# Substitutions in a minibinder against a Bacteroidota molybdopterin-binding protein

The starting design is a 69-residue minibinder, three helices preceded by an acidic loop, that sits across two different surfaces of a molybdopterin-binding protein from Bacteroidota. Every structure and binding effect described here is a computational prediction, not a measurement.

Target: MKETTTVLLFSLLFSCALTAQRVPVPTDSIRIFGMIDSIFTVSFEEIARNDKSDLENFKVTNHRGEFKKEYKNVKGVKLLKILEKIKIGVGKPRELSEYYLIFKASDGYAVVFSWNEIFNTEIGQSLYIVTEVDGKNLAENSDRILAISTKDFITGRRHIKNLSSIEVKRI

Starting design: DDLEDENPQDLSPEEQREVALRIRRRYQALYEAAGGDEAGQRRVLERMARRLRRSGAMLLEAMVMAALQ

This is the structural model for those sequences.
């Protein structure tokens, strides 16, 4: 009986896995919430109204640092333009060192940045929302909202497609 | 190759299929190793569901969650 149940369950999982593919779920806005004074949402359209940077070609690496693919002719908006609107109520500024941000995609992929990493290091100034690749607006792209961290050594890990939310938390 | 150490959003369809099959094989072995321990089997399936969710394999996760009912 147990063998039959096991075979049925895992046989169904095998059959479904053979046809499973990630289907992009593009996002049009980022919800910013958590331990902040006011929750807010920013649309891709609002982001795209900000000044744009012309970026160097962005190379995506695998977990070993090996080349995987490259975005060319990239334009983006500095993510700090959005993140600077975040207000965290603390008694003393040193308490901000206990805070971190969870960037989560619509498919559940998630990464973490500390408050200090974003607001107190060069990494924060190297975070972008991509608005154009190869002369084509990302509004028509299935990867929107696309976030990149251009100073990472292993760039694929914090290369986030379909960014949907940023949650602010404290240790 | 260590496809499970990659950002799953960057995997090709073929790589996604391979990861899903690796997850299935690993958790099937753990499920079988739990033997008749229903609590152990339940914990294995719960871990499998969380692993599938982190991979973005939402259909497969839903199937595992249904089996937990």
């Amino acid at each position: 009986m147990k063998e039959t149940t096991t075979v049925l369950l895992f046989s169904l999982l095998f059959s479904c896995a053979l046809t499973a593919q990630r289907v992009p779920v593009p996002t049009d806005s980022i919800r910013i919430f958590g331990m902040i004074d006011s929750i807010f949402t920013v649309s891709f359209e609002e982001i795209a109204r900000n000044d744009k940077s012309d970026l160097e070609n962005f190379k995506v690496t695998n977990h070993r640092g090996e080349f995987k693919k490259e975005y060319k002719n990239v334009k983006g908006v500095k993510l700090l333009k959005i993140l600077e609107k975040i207000k965290i109520g603390v008694g003393k500024p040193r308490e901000l060192s206990e805070y971190y941000l969870i960037f989560k995609a619509s498919d559940g992929y998630a990464v973490v940045f500390s408050w200090n990493e974003i607001f107190n290091t060069e990494i924060g100034q190297s975070l972008y929302i991509v608005t154009e690749v190869d002369g084509k607006n990302l509004a028509e792209n299935s990867d929107r909202i696309l976030a990149i961290s251009t100073k990472d050594f292993i760039t694929g890990r914090r290369h986030i497609k379909n960014l949907s939310s940023i949650e602010v938390k404290r240790i | 190759d260590d496809l499970e150490d990659e950002n799953p959003q960057d995997l090709s369809p073929e790589e996604q299929r391979e990861v899903a099959l690796r997850i299935r094989r690993r958790y099937q072995a753990l499920y079988e190793a739990a033997g008749g321990d229903e609590a152990g089997q339940r914990r294995v399936l719960e871990r499998m569901a969380r692993r599938l969710r982190r991979s973005g394999a939402m259909l497969l996760e839903a199937m595992v969650m249904a089996a937990l009912q």

The binder's helices lie against the target's hydrophobic N-terminal helix, around Leu9, Phe10, Leu13, Phe14 and Ala17. The binder's loop, from Asp5 to Asp10, reaches a more polar patch that includes the target's His63, Asp107, Tyr109, His159 and Lys161. Each mutant is compared with the baseline, the best design up to that point, and substitutions are always in the binder.

## E6H and Q9S

Together, E6H and Q9S greatly weaken predicted binding relative to the starting design. The binder's Glu6 hydrogen-bonds to the target's His63, and its Gln9 to the target's Asp107 and Lys161. Histidine removes the negative charge, and serine is probably too short to stand in for glutamine. The mutant cannot be placed reliably on the target, and the two effects cannot be separated.

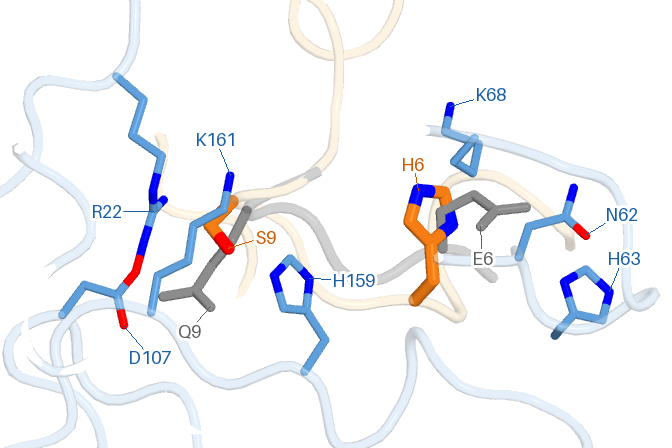
E6H and Q9S near the target's His63, Asp107 and Lys161, with old side chains gray, new ones orange and target residues blue. The close-ups each come from a single predicted structure, whose polar contacts are dashed; some don't hold up in repeat predictions, and the text doesn't count them.

## N7D and R17Q

Modelled as a pair, N7D and R17Q appear to impair binding severely. The binder's loop residue Asn7 rests on the target's Tyr109 and hydrogen-bonds to the backbone of Gly156 and His159, while Arg17, in the binder's first helix, touches the target's Leu18. Aspartate keeps asparagine's shape but loses its hydrogen-bond donor. That could matter here, although no dependable complex emerges and R17Q may share the blame.

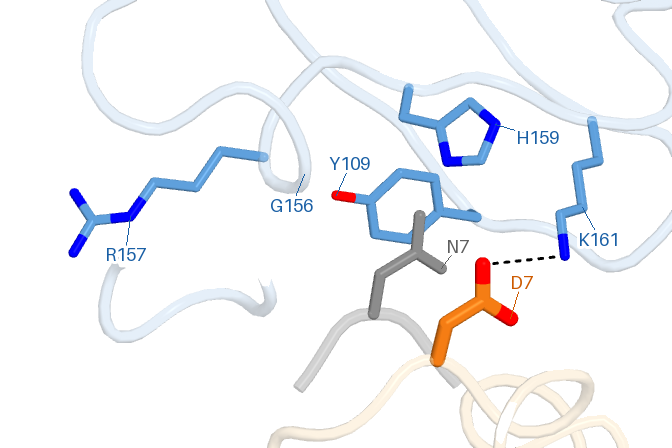
N7D with the target's Tyr109, Gly156 and His159.

## A57Y

The prediction for A57Y suggests essentially unchanged binding. Ala57, in the loop before the binder's third helix, has no lasting contact, whereas tyrosine reaches the target's Ala20, Gln21 and Arg22. Other contacts come and go, with the binder's Pro13 leaving the target's Gln21, so the added surface may simply trade against what is lost. The starting design remains the baseline.

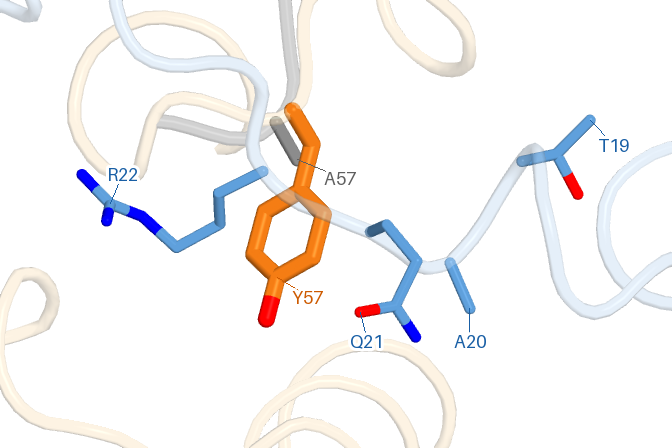
A57Y beside the target's Ala20, Gln21 and Arg22.

## N7D and R24Y

Combining N7D with R24Y seems to hurt predicted binding badly. Arg24, in the binder's first helix, lies against the target's Phe10 and Phe14, but the model gives no trustworthy picture of where tyrosine would sit. Both mutants containing N7D fare this way, which casts suspicion on the loss of Asn7's amide. It is never tested alone, however, and tyrosine's own effect is unknown.

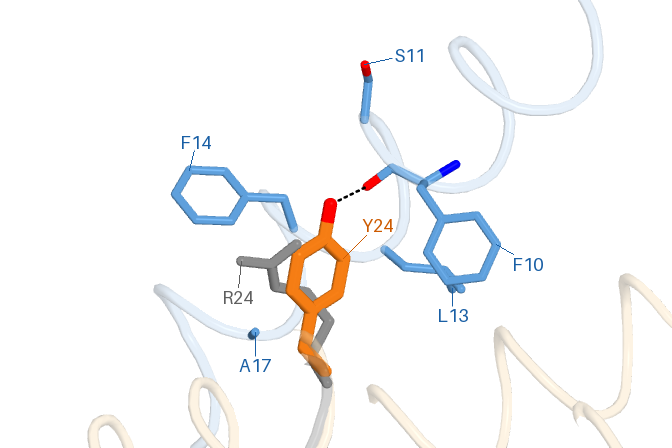
R24Y among the target's Phe10, Leu13 and Phe14.

## E6A

The E6A substitution reduces predicted affinity. The binder's Glu6 lies against the target's Asn62 and His63 and hydrogen-bonds to both the backbone and side chain of the histidine; alanine keeps no persistent contact. With nothing else changed, the likely reading is that this loop position needs a side chain able to accept hydrogen bonds.

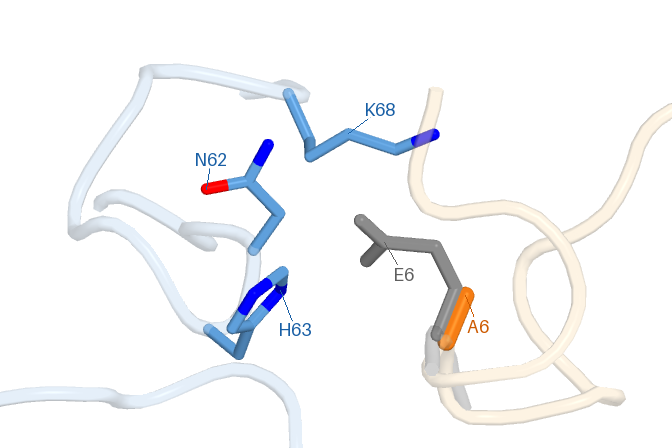
E6A next to the target's Asn62 and His63.

## Q9W

Much weaker binding is computed for Q9W. The binder's Gln9 fits among the target's Arg22, Asp107, Tyr109 and Lys161, hydrogen-bonding to Asp107 and the Lys161 backbone. With tryptophan, no convincing bound arrangement is found. A large, rigid ring presumably cannot reproduce the fit and bonding of a slender amide in this polar site.

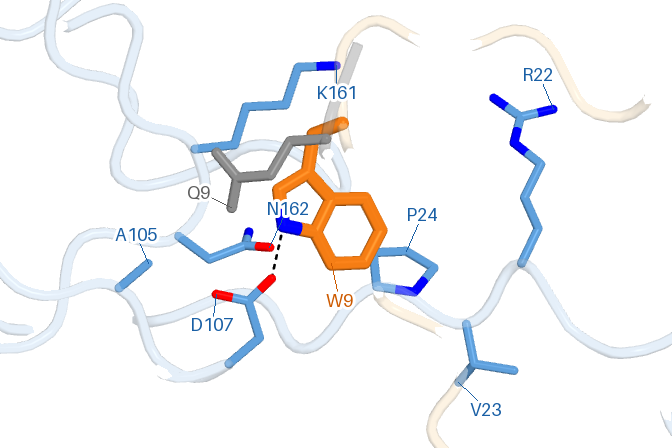
Q9W with the target's Arg22, Asp107 and Lys161.

## D10T

D10T leaves predicted binding about level with the baseline. The binder's Asp10 forms a salt bridge with the target's Lys161 and hydrogen bonds with His159 and Lys68, while threonine only grazes this patch. The contacts do not explain why so little changes, but a salt bridge in a model is evidently not always essential. Asp10 stays.

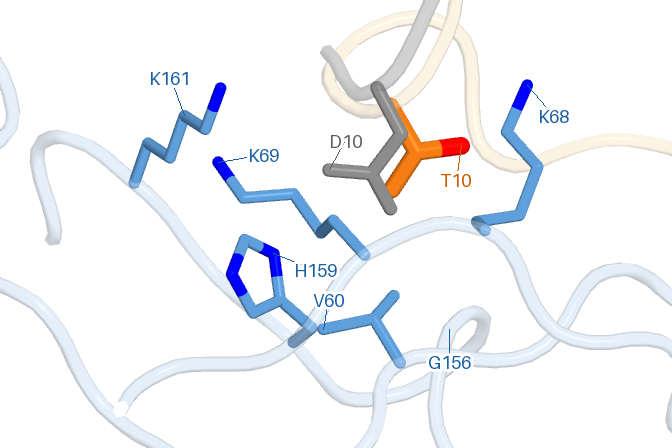
D10T near the target's Lys68, His159 and Lys161.

## P13H

In the model, P13H appears to leave binding unaffected. Pro13, at the start of the binder's first helix, leans on the target's Gln21, and histidine does the same. This contact seems undemanding about side-chain shape, and the substitution is not kept.

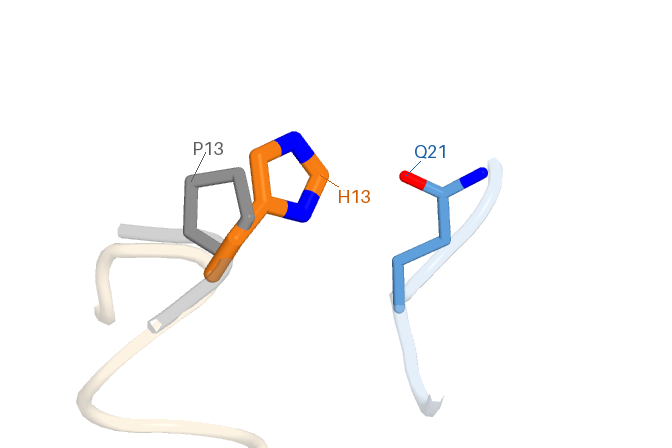
P13H beside the target's Gln21.

## D5E and R24Q

Evaluating D5E with R24Q suggests little change in predicted binding. In the binder's loop, Glu5 still touches the target's His63 but loses the salt bridge Asp5 made to Arg157. The binder's Gln24 keeps the contact with the target's Phe14, adds Leu13 and hydrogen-bonds to the Phe10 backbone. Both may be neutral, or a loss may cancel a gain; neither is carried forward.

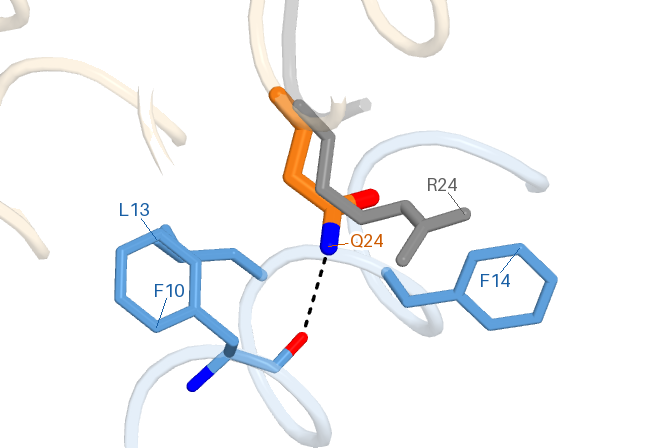
R24Q against the target's Phe10, Leu13 and Phe14.

## E15L

E15L seems to hurt binding in the prediction. Glu15, in the binder's first helix, only brushes the target's Lys68, and leucine has no regular partner, though the binder's Met58 gains a contact with the target's Asp107. The direct contacts are too slight to explain the result. Losing a negative charge near the lysine is one plausible cause.

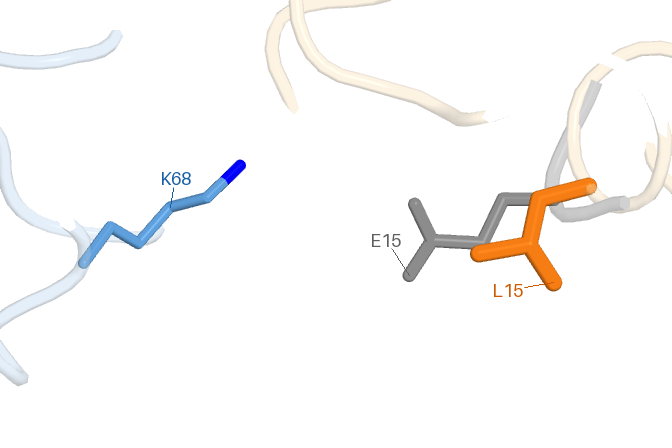
E15L and the target's Lys68.

## E6D and P13D

The paired substitutions E6D and P13D enhance predicted affinity, and this mutant becomes the baseline. The binder's Asp6 keeps glutamate's interactions with the target's Asn62 and His63 on a shorter side chain, consistent with the need for an acceptor that E6A suggested. The binder's Asp13 adds a hydrogen bond to the target's Gln21, and an aspartate generally suits the start of a helix.

Elsewhere, the binder's Tyr31 and Leu45 gain contacts with the target's helix, while its Gln16 lets go of the target's Arg22. Neither substitution is tested alone, so the credit belongs to the pair.

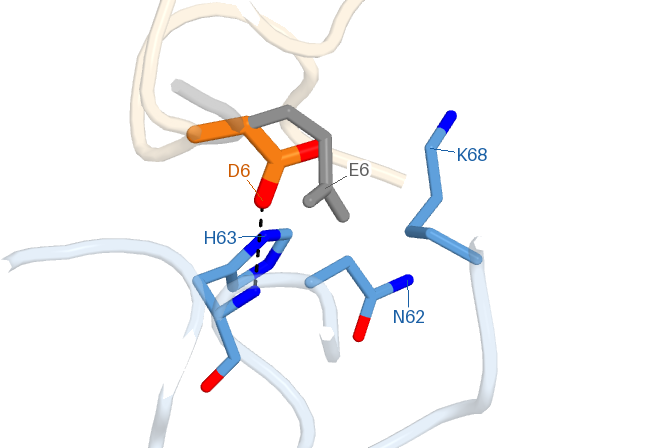
E6D with the target's Asn62 and His63.

## R24I

Tighter binding is computed for R24I, which is carried forward. In the baseline, the binder's Arg24 lies on the target's Phe10 and Phe14 and hydrogen-bonds to Ser11. Isoleucine gives up that bond but contacts Leu13 as well as both rings, and the binder's Gln16 regains its bond to the target's Arg22 backbone.

A compact hydrocarbon probably suits this greasy surface better than a charged side chain. Glutamine also reached Leu13, with no net gain in its double mutant, so nonpolar character may matter more than reach.

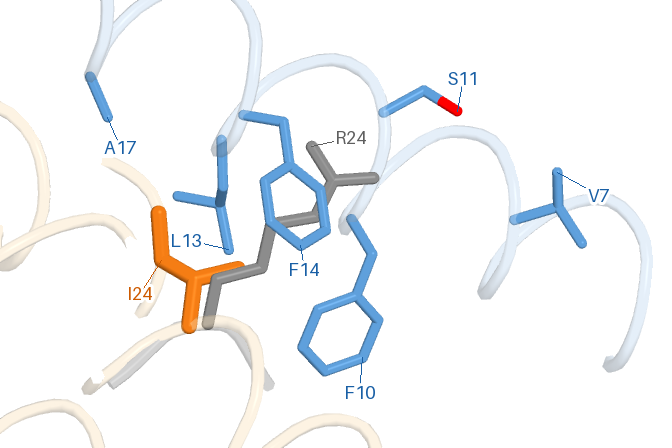
R24I among the target's Phe10, Ser11, Leu13 and Phe14.

## D13S and L45M

With D13S and L45M, predicted binding is about the same as the baseline's. The binder's Ser13 makes only glancing contact with the target's Ala20 and Gln21, where aspartate sat against Gln21. In the binder's second helix, Met45 keeps leucine's contacts with the target's Leu9 and Phe10 and extends to Met1. Both positions seem tolerant, unless the changes offset each other, and neither is adopted.

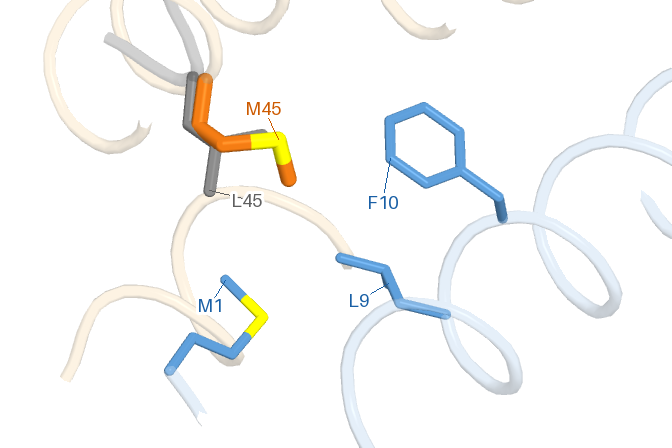
L45M near the target's Met1, Leu9 and Phe10.

## L60H

When L60H is modelled, it appears to impair binding. Leu60, in the binder's third helix, covers the target's Leu13, Cys16 and Ala17. Histidine keeps those neighbours and adds a hydrogen bond to the Ala17 backbone, while the binder's Gln16 loses its bond to the target's Arg22. The new bond probably does not repay the cost of putting a polar ring against a nonpolar surface.

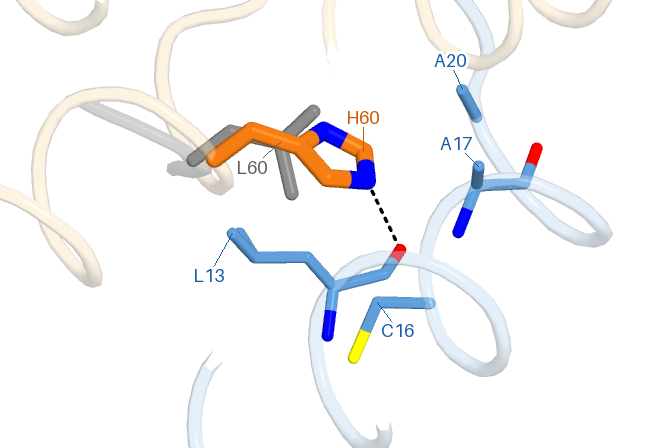
L60H against the target's Leu13, Cys16 and Ala17.

## E38Y

The calculation for E38Y suggests no real change in binding. Glu38, in the binder's second helix, has no consistent contact, and tyrosine merely skims the target's Met1. The position is probably too peripheral for a larger side chain to help, and glutamate stays.

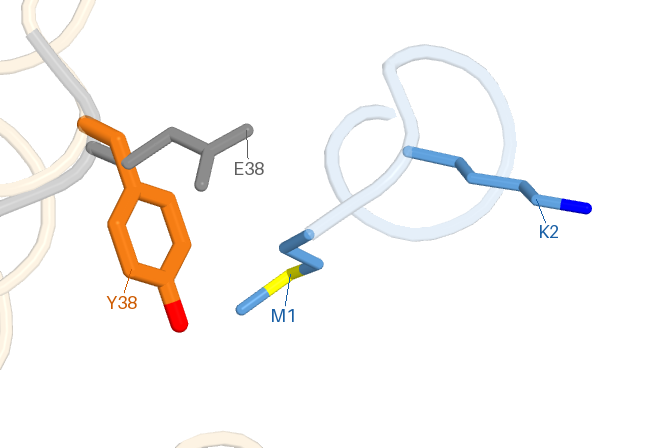
E38Y near the target's Met1 and Lys2.

## Y31T

Y31T seems to help predicted binding and joins the baseline. Tyr31, in the binder's first helix, contacts the target's Thr6 and Phe10 and hydrogen-bonds to the threonine. The binder's new Thr31 retains only the Phe10 contact, so the contacts alone do not account for the gain. Perhaps a smaller side chain lets the helices settle together more comfortably.

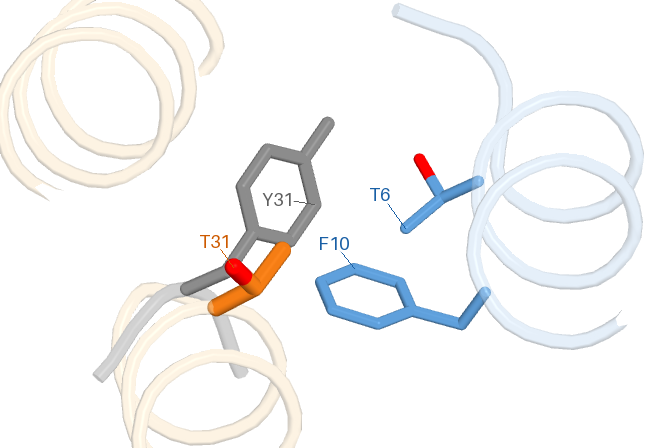
Y31T with the target's Thr6 and Phe10.

## A20L

The A20L substitution is roughly neutral for predicted affinity. Ala20, in the binder's first helix, just reaches the target's Ala17, and leucine touches the target's Ala17 and Ala20 only lightly. Meanwhile the binder's Leu60 loses contact with the target's Cys16 and Ala17. The extra bulk seems to buy no useful packing and is not retained.

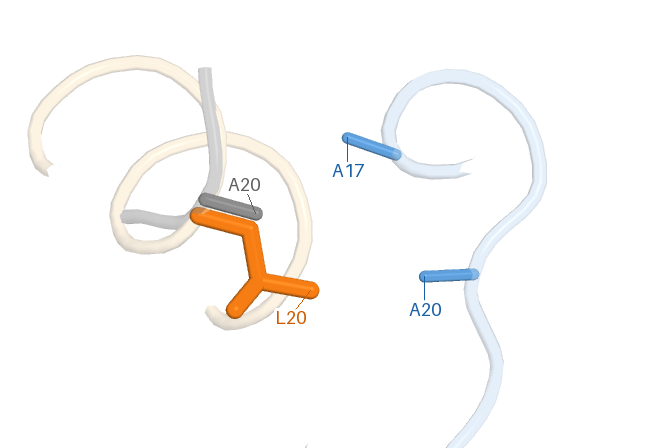
The binder's A20L beside the target's Ala17 and Ala20.

## M63L

Computed binding is essentially unaltered by M63L. In the binder's third helix, methionine and leucine both sit against the target's Leu12, Leu13 and Cys16. Either nonpolar side chain appears adequate for this patch, and the baseline keeps Met63.

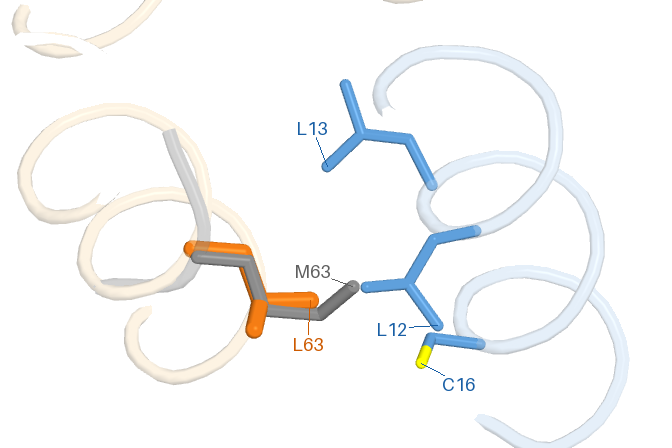
M63L against the target's Leu12, Leu13 and Cys16.

## Q9F

Q9F sharply weakens predicted binding relative to the baseline. Phenylalanine cannot supply the side-chain hydrogen bonding of the binder's Gln9 in the site formed by the target's Arg22, Asp107, Tyr109 and Lys161, and the mutant's placement becomes uncertain. Tryptophan fared similarly, as did serine alongside E6H, suggesting that both glutamine's length and its amide matter.

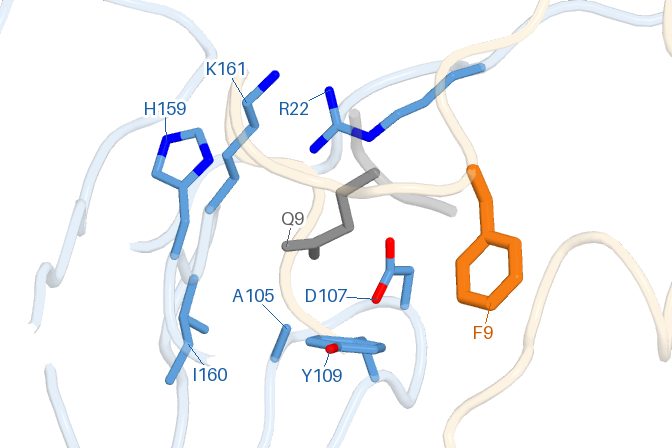
Q9F laid onto the earlier design's pose, with the target's Arg22, Asp107, Tyr109 and Lys161.

## The resulting design

The best design carries E6D, P13D, R24I and Y31T. It is predicted to bind far better than the starting design, and its interface is modelled with confidence.

Final design: DDLEDDNPQDLSDEEQREVALRIIRRYQALTEAAGGDEAGQRRVLERMARRLRRSGAMLLEAMVMAALQ

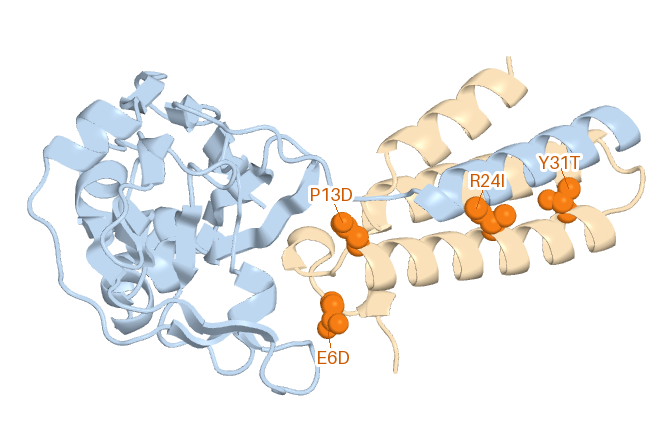
The whole final complex, with the target pale blue, the binder pale orange and side chains that differ from the start as orange spheres.

## What this target wants from a binder

At the polar patch, the predictions favor keeping the binder's loop chemistry: Gln9 against the target's Asp107 and Lys161, an acidic residue at position 6 against the target's His63, and probably Asn7 against the backbone of the target's Gly156 and His159. The binder's Glu15 is also worth keeping, and in the final model it forms a salt bridge with the target's Lys68.

Along the target's N-terminal helix, they favor nonpolar side chains of moderate size: the binder's Ile24 against the target's Phe10, Leu13 and Phe14, its Leu60 against Leu13, Cys16 and Ala17, and methionine or leucine at binder position 63. The binder's Leu21, Leu45 and Met48 complete that face, and threonine does better than tyrosine at position 31. Binder positions 10 and 13 look more forgiving.

The predictions argue against aromatic rings at binder position 9, alanine at 6, leucine at 15, histidine at 60 and, less certainly, aspartate at 7. Added bulk at binder positions 20, 38 and 57 brings no predicted benefit, so matching the local chemistry appears to matter more than adding contacts.